# Fitting a nanobody to a Leuconostoc mobile element protein

How can one binder cover greasy side chains while also satisfying the charges and backbone groups between them? That is the problem posed by this site on a mobile element protein from Leuconostoc, where water shed from any polar group needs replacing with a suitable partner. Every structure and binding outcome here comes from a computer model, and none is measured.

Target: MSKYSNEFKLMVVKEWLSGQNSLPELVKKYAINNDHAIREWRDEYLVTDSIGSKNHKSYSPEFKMTVLNYLETHSHSEAARHFAVFPSTTIGNWLRSYRIFGYQVGTAMG

Starting nanobody: QVQLVESGGGLVQPGGSLRLSCAASGFTFSRARFNWYRQVPGQGLEWVTSINSDGEIYYADSVKGRFTVSRDNPKSTVSLQMNSLKPEDTGVYYCMAFEGGKPNGPHWGQGTQVTVSS

This is the structural model for those sequences.
Amino acid sequence: MSKYSNEFKLMVVKEWLSGQNSLPELVKKYAINNDHAIREWRDEYLVTDSIGSKNHKSYSPEFKMTVLNYLETHSHSEAARHFAVFPSTTIGNWLRSYRIFGYQVGTAMG
Amino acid sequence: QVQLVESGGGLVQPGGSLRLSCAASGFTFSRARFNWYRQVPGQGLEWVTSINSDGEIYYADSVKGRFTVSRDNPKSTVSLQMNSLKPEDTGVYYCMAFEGGKPNGPHWGQGTQVTVSS
């Protein structure tokens, strides 16, 4: 669970996209842990037109494997944006589950 | 089924202009938001601009005032007018579409090359 509300995240992202504040200014202004979080919130908004969407929180094992294979040549952030899987820690959880359980990933972790 | 096809790339001198097109099919165009991204050599994929289904537009700081995005719902196309081009605008430009509320995620085009060089 994020310590920031979805409404707050959207407000911060819109301030950045409007050009009102630079990313370092936003980190300082709102005392946010680091700029990586704001970049991910922006990616989610730019890709999905929303932050914190609850749609389709259950993914097929085949889809999860497609995403994990993409990580062989791309970062977690790139995969999150490419497949619209937010937050990117979801992909990290799938990778950890795969390493522990192998091809049973779809049944063990969401 | 879903297709996004970018066109309009090419070689242009610094200061020149290009107009990119993204032709879309296989989904409800008017309900989708669109993004342009570019793959700059030696860098990751960079966001350039967005246009939402309601017409809200955002630009990256590096292209504000030089690039203009538009959509033509009847023709199912998104266009990117690129003026005052600089060598740092060189890259492969990708169109991406997302139709909210659908399980099939974002759709990506194959890209069109833009080269800004004398």
């Amino acid at each position: 669970m994020s310590k920031y509300s979805n409404e707050f995240k959207l407000m911060v992202v819109k301030e950045w996209l409007s050009g009102q504040n630079s990313l370092p200014e936003l980190v300082k202004k709102y005392a946010i842990n680091n700029d990586h979080a704001i970049r991910e919130w922006r990616d989610e908004y730019l890709v999905t037109d929303s932050i914190g969407s609850k749609n389709h929180k259950s993914y097929s094992p085949e889809f999860k494997m497609t995403v994990l294979n993409y990580l062989e040549t791309h970062s977690h952030s790139e995969a999150a944006r490419h497949f619209a899987v937010f937050p990117s820690t979801t992909i990290g959880n799938w990778l950890r589950s795969y390493r522990i359980f192998g091809y049973q990933v779809g049944t063990a972790m969401g | 089924q879903v297709q996004l096809v970018e066109s309009g790339g090419g070689l242009v001198q610094p200061g020149g202009s290009l107009r990119l097109s993204c032709a879309a099919s296989g989904f409800t165009f008017s309900r989708a938001r669109f993004n342009w991204y570019r793959q700059v050599p030696g860098q990751g994929l960079e966001w350039v601009t967005s246009i939402n289904s309601d017409g809200e537009i955002y630009y990256a700081d590096s292209v504000k005032g030089r690039f203009t995005v538009s959509r033509d719902n009847p023709k199912s196309t998104v266009s990117l007018q690129m003026n005052s081009l600089k060598p740092e605008d060189t890259g492969v430009y990708y169109c991406m579409a997302f139709e909210g509320g659908k399980p099939n995620g974002p759709h990506w085009g194959q890209g069109t090359q833009v080269t800004v060089s004398s």

Residues are numbered sequentially along each chain, with no antibody numbering scheme. The binder initially meets a helical stretch of the target, Y45 to T48, and the adjoining loop residue D49. It also reaches target L17 and a second patch, R81 to A84. Each variant is built on the best design so far, the baseline, and compared with it.

## The binder's loops along the target helix

Binder F98, in CDR3, lies against target V47 and T48. Is F98->L predicted to bind more tightly or more loosely than the baseline?

Far more loosely. The model cannot place this variant with confidence. Leucine keeps the hydrophobic character, which suggests that the ring's breadth or flatness matters too.

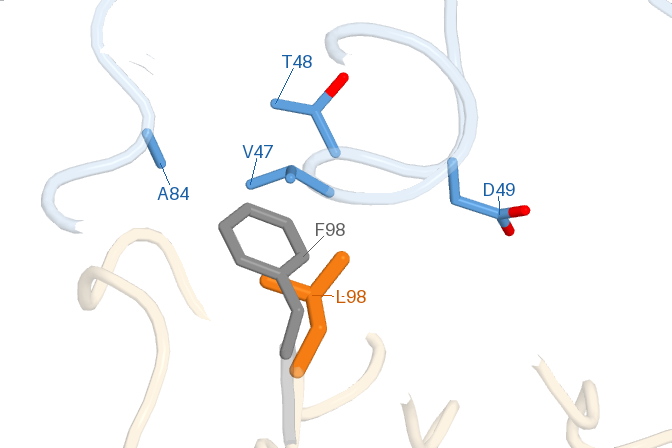
F98->L near target V47, T48, D49 and A84, with the old side chain gray, the new one orange and target residues blue. Each close-up shows one of several predicted models, with close polar atoms joined by dashes; only those that persist from model to model count as bonds in the text.

Does F98->I, at the same contact with target V47 and T48, weaken the predicted interaction?

Yes, greatly, and again no reliable arrangement emerges. Isoleucine branches close to the backbone and probably cannot cover the surface that the ring does.

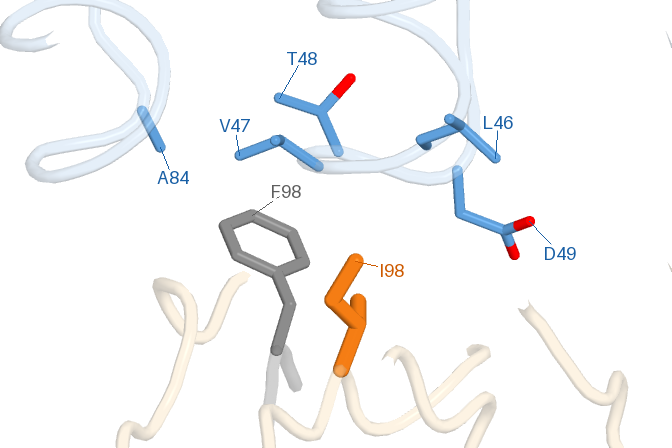
F98->I beside target L46, V47, T48, D49 and A84.

Binder E56, in CDR2, only grazes target Y45. With E56->K, would the modelled hold be firmer?

No, much less firm, and the binding position becomes uncertain. Target K14 lies nearby, so reversing the charge may replace attraction with repulsion.

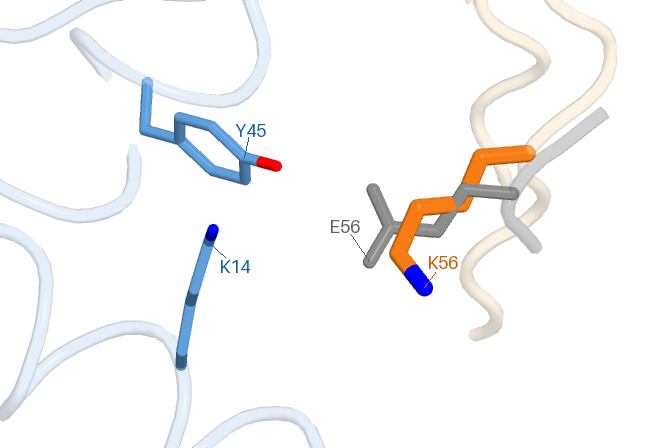
E56->K with target K14 and Y45.

Now pair E56->D, at the edge of target Y45, with F98->D, over target V47 and T48. Does predicted binding drop?

Yes, steeply, with no dependable model of the complex. Burying a carboxylate against valine is usually costly, but the effects of these swaps cannot be separated.

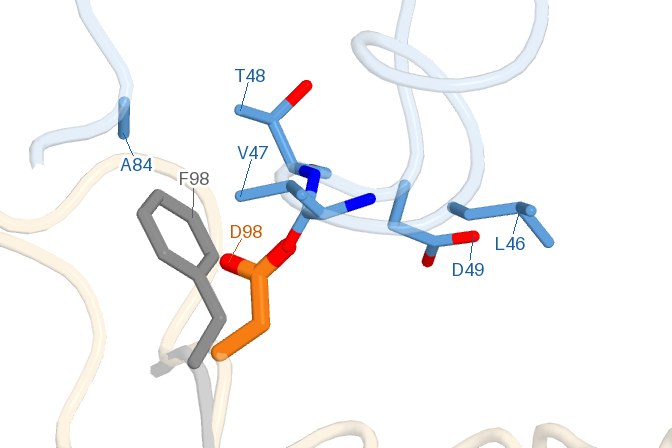
F98->D near target V47, T48 and D49, with the variant laid onto the earlier design's pose.

Binder P103, in CDR3, has no lasting contact with the target. Is P103->M predicted to be favourable?

No, it is strongly unfavourable, and the model finds no convincing fit. Contacts do not explain this, though proline restricts the backbone and may help shape the loop.

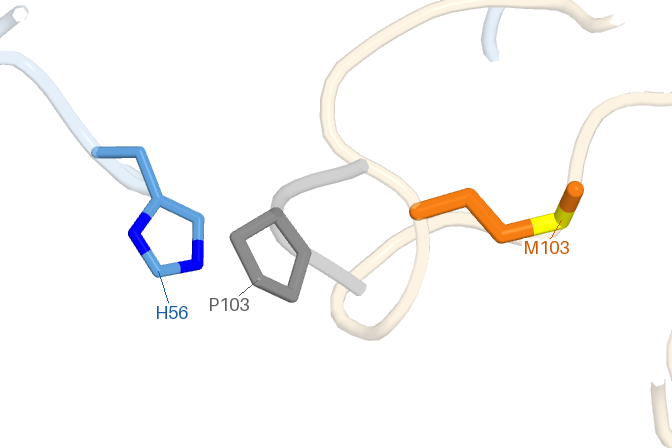
P103->M near target H56, with the variant laid onto the earlier design's pose.

Binder S50, in CDR2, just brushes target L46. Where does S50->K stand against the baseline in predicted binding?

Ahead of it, so K50 is carried forward. The lysine rests on target L46, hydrogen bonds to its backbone and forms a salt bridge with target D49. Meanwhile, binder R33 gives up its contact with L46 and its bonds to the backbone of target Y45 and L46. Lysine probably suits this spot because its hydrocarbon stem covers the leucine while its charged tip reaches polar partners.

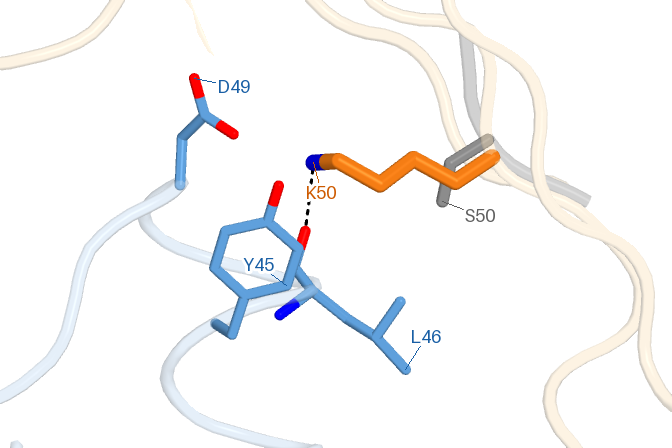
S50->K with target Y45, L46 and D49.

Binder N35, in CDR1, hydrogen bonds to the backbone of target L46. Is N35->Y expected to bind more tightly or more loosely?

Much more loosely, with no trustworthy placement on the target. Tyrosine is probably too large to stand in for a short amide bonded directly to the backbone.

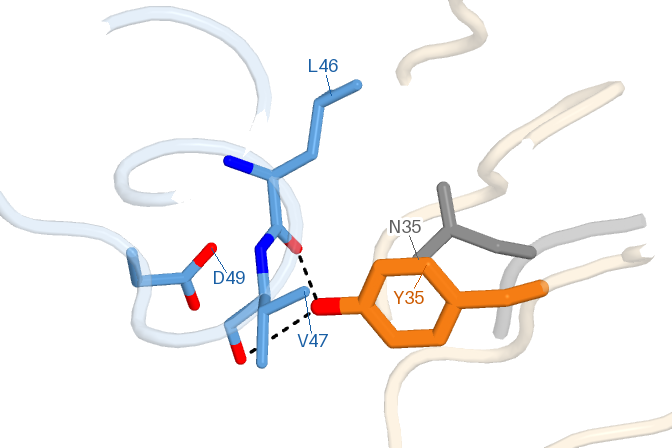
N35->Y near target L46, V47 and D49.

Binder F98 still covers target V47 and T48. Does F98->Q weaken the modelled interaction?

Yes, severely. Glutamine hardly reaches V47, and binder L45 loses its packing against target R81. A flexible polar side chain seems a poor cover for this patch.

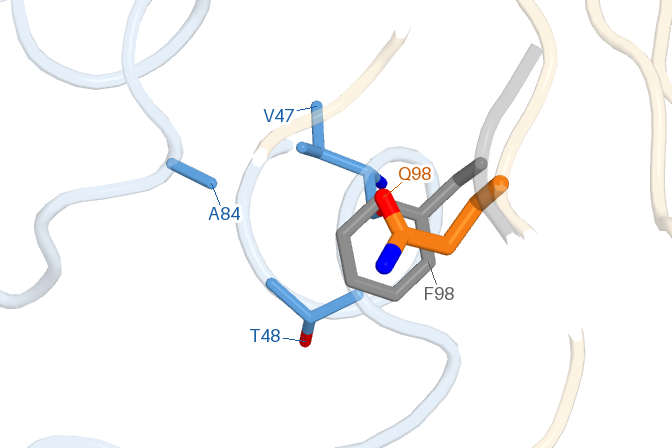
F98->Q with target V47, T48 and A84.

Binder Y59, in CDR2, makes no consistent target contact. Would Y59->W give a firmer predicted hold?

No, about the same, so the baseline keeps Y59. Tryptophan also stays clear of the target, which probably explains the tolerance. Binder K50 gains a bond to the backbone of target Y45, without evident benefit.

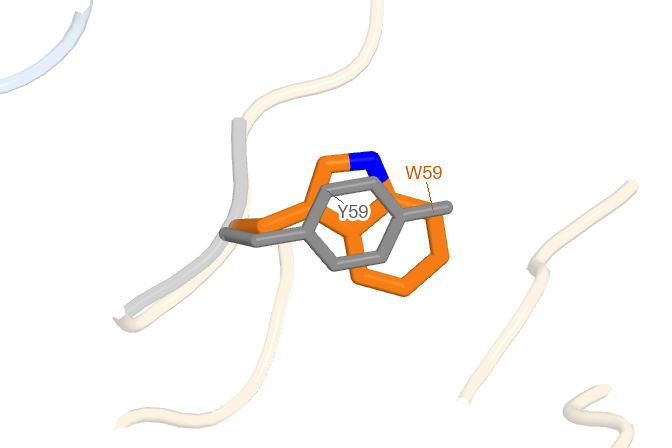
Y59->W, with no target residue close enough to be drawn.

## CDR3 and the patch around target F83

Binder K102 has no steady partner, while binder P106 sits against target H82, F83 and A84. With K102->E and P106->L together, does computed binding drop?

Yes, sharply. E102 skims target N55, and L106 meets target V47 and A84 but leaves H82 and F83. Binder F98 loses its packing on V47, as does binder L45 on target R81. Leucine may be crowding F98, although the charge reversal could also be responsible.

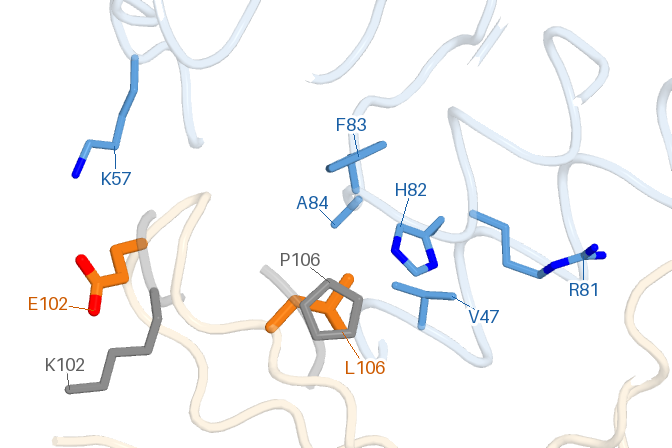
P106->L and K102->E, with target V47, K57 and R81 to A84.

Is P106->S alone, at that contact with target H82, F83 and A84, a favourable swap in the model?

No, it is very unfavourable, and the complex is no longer confidently predicted. A hydroxyl may sit poorly against this largely nonpolar patch, or the loop may change shape.

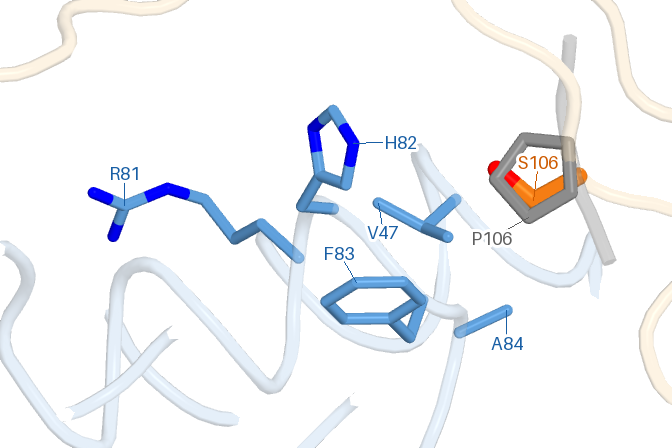
P106->S beside target V47 and R81 to A84.

## Around target V47 and D49

Binder N52, in CDR2, now only lightly touches target Y45 and D49. Where does N52->S stand in predicted binding?

Ahead of the baseline, so S52 joins K50. Serine merely grazes D49, and no new contact explains the gain. A smaller side chain may leave more room for the binder's R33 and K50 around that aspartate.

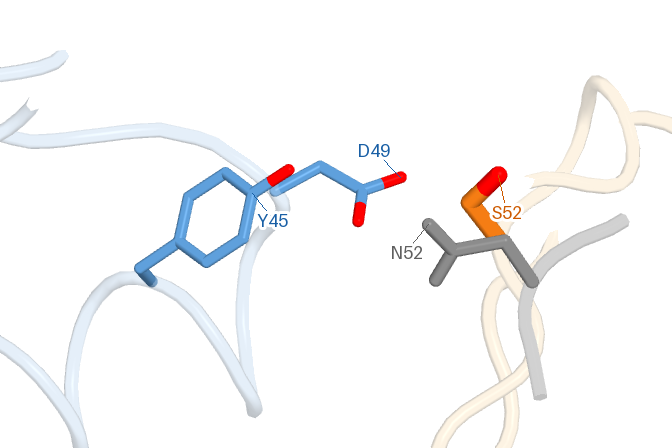
N52->S with target Y45 and D49.

Binder R33, in CDR1, packs against target D49 and forms a salt bridge with it, while binder F98 now covers target V47, T48 and A84. Is the combination of R33->V and F98->V predicted to bind more tightly or more loosely?

More loosely. V33 touches D49 but cannot pair with its charge, and V98 retains only V47. Binder K50 trades its bond to the backbone of target L46 for packing and hydrogen bonds with target Y45. Either the missing salt bridge or the reduced nonpolar cover could account for the decline.

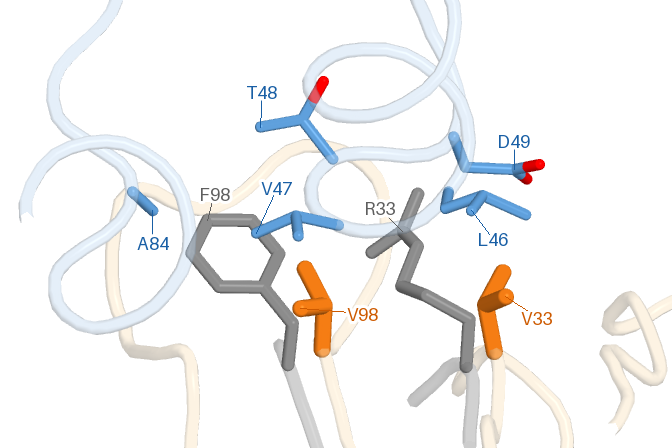
R33->V and F98->V with target L46, V47, T48, D49 and A84.

Does F98->R, replacing the ring that spans target V47, T48 and A84, weaken the predicted interaction?

Yes, by a wide margin. Arginine keeps only the V47 contact, and a new bond from binder K50 to the backbone of target Y45 does not compensate. A long charged side chain apparently cannot substitute for the phenyl ring.

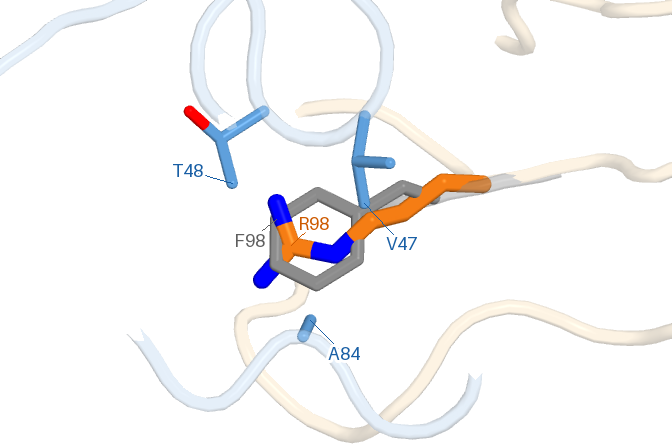
F98->R with target V47, T48 and A84.

Binder N35 lies against target L46 and bonds to its backbone, whereas binder G100, in CDR3, has no regular contact. Would N35->H with G100->R hold the target more firmly in the model?

No, far less firmly, and the binder finds no convincing position. Histidine may crowd the backbone contact, as tyrosine perhaps does, but arginine could equally disturb CDR3.

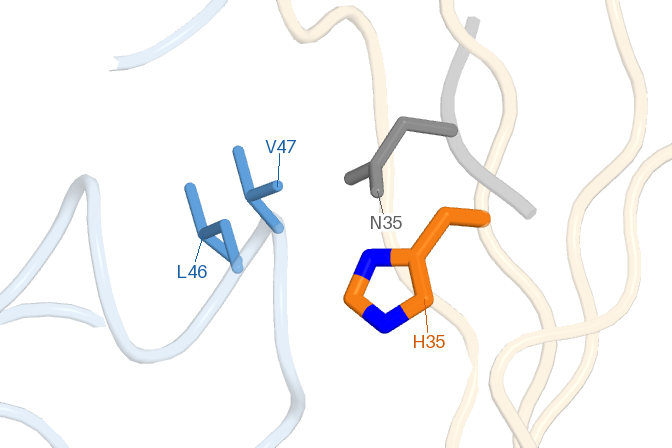
N35->H near target L46 and V47.

## CDR2 and CDR3 across the site

Binder Y58, in CDR2, rests on target L17 and Y45, and binder P106 on target F83 and A84. With Y58->W and P106->G, does predicted binding drop?

No, it climbs, and both swaps enter the baseline. W58 spreads across target K14, L17, S18 and Y45 and hydrogen bonds to Y45, while G106 makes only glancing contact with F83 and A84. Elsewhere, binder K50 settles against target Y45, binder K64 bonds to the backbone of target L17, and binder N104 meets target F63.

The larger indole plausibly covers more surface, and glycine may let CDR3 adjust. Neither swap is tested alone, so the gain belongs to the pair.

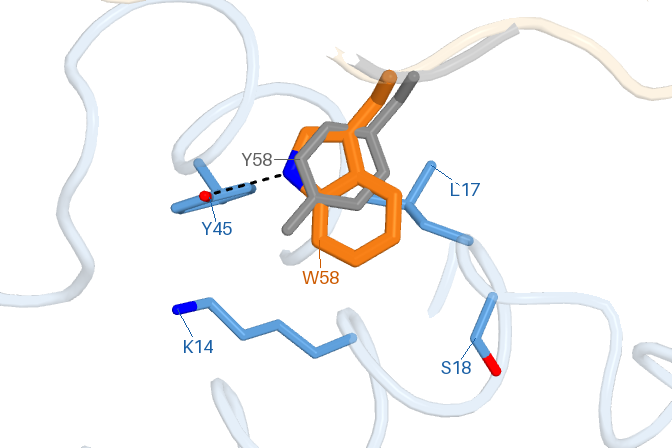
Y58->W with target K14, L17, S18 and Y45.

Binder S52 sits at the fringe of target D49. Is S52->H predicted to be favourable?

No, it is strongly unfavourable, and S52 stays. Histidine packs against D49 and hydrogen bonds to it. However, binder R33 loses its bond to the backbone of target T48, binder N35 its packing on target L46, and binder E56 its bond to target Y45. The ring seems to gain its contact by displacing its neighbours.

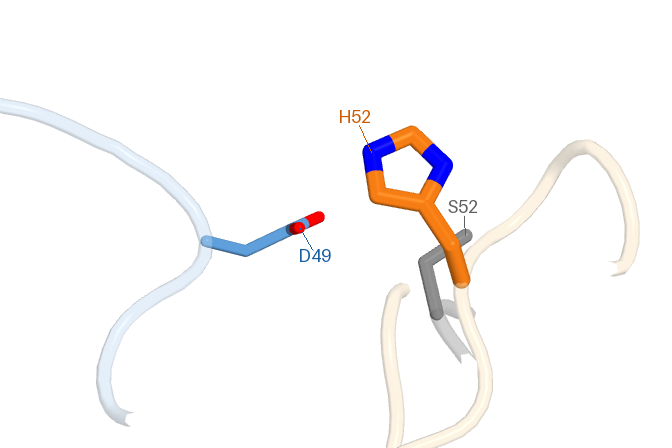
S52->H beside target D49.

## The whole interface

The best design carries S50->K, N52->S, Y58->W and P106->G. It is predicted to bind far better than the starting nanobody, with a confidently modelled interface.

Its sequence: QVQLVESGGGLVQPGGSLRLSCAASGFTFSRARFNWYRQVPGQGLEWVTKISSDGEIWYADSVKGRFTVSRDNPKSTVSLQMNSLKPEDTGVYYCMAFEGGKPNGGHWGQGTQVTVSS

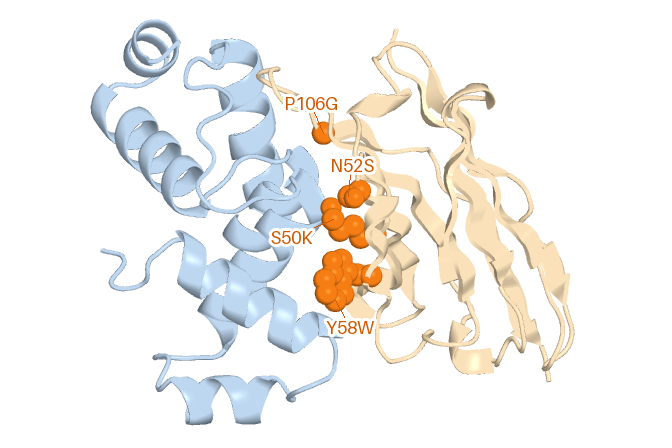
The final complex, with the target pale blue, the binder pale orange and side chains that differ from the start as orange spheres.

What does this target want from a binder? Around target L46 and D49, the predictions favor long, positive side chains at binder positions 33 and 50, pairing with the aspartate and bonding to the nearby backbone. Beside them, they favor a compact amide at 35 and a small residue at 52.

Over target V47, T48 and A84, phenylalanine at binder position 98 is preferred to every replacement tried, with binder M96 also covering V47. Near target K14, L17 and Y45, the favored arrangement has binder E56 forming a salt bridge with K14, and a broad aromatic at 58, where tryptophan is supported only together with G106. The binder's framework completes the modelled interface, with W47 on target L17 and L46, Y37 and L45 on target R81, and W108 on target H82.

The predictions argue against giving up the binder's ring at 98, adding bulk at 35 or 52, and placing a positive charge at 56. They also counsel care with the CDR3 prolines, since methionine at 103 and serine at 106 each fare poorly. A new contact is worth having only if the interface as a whole gains from it.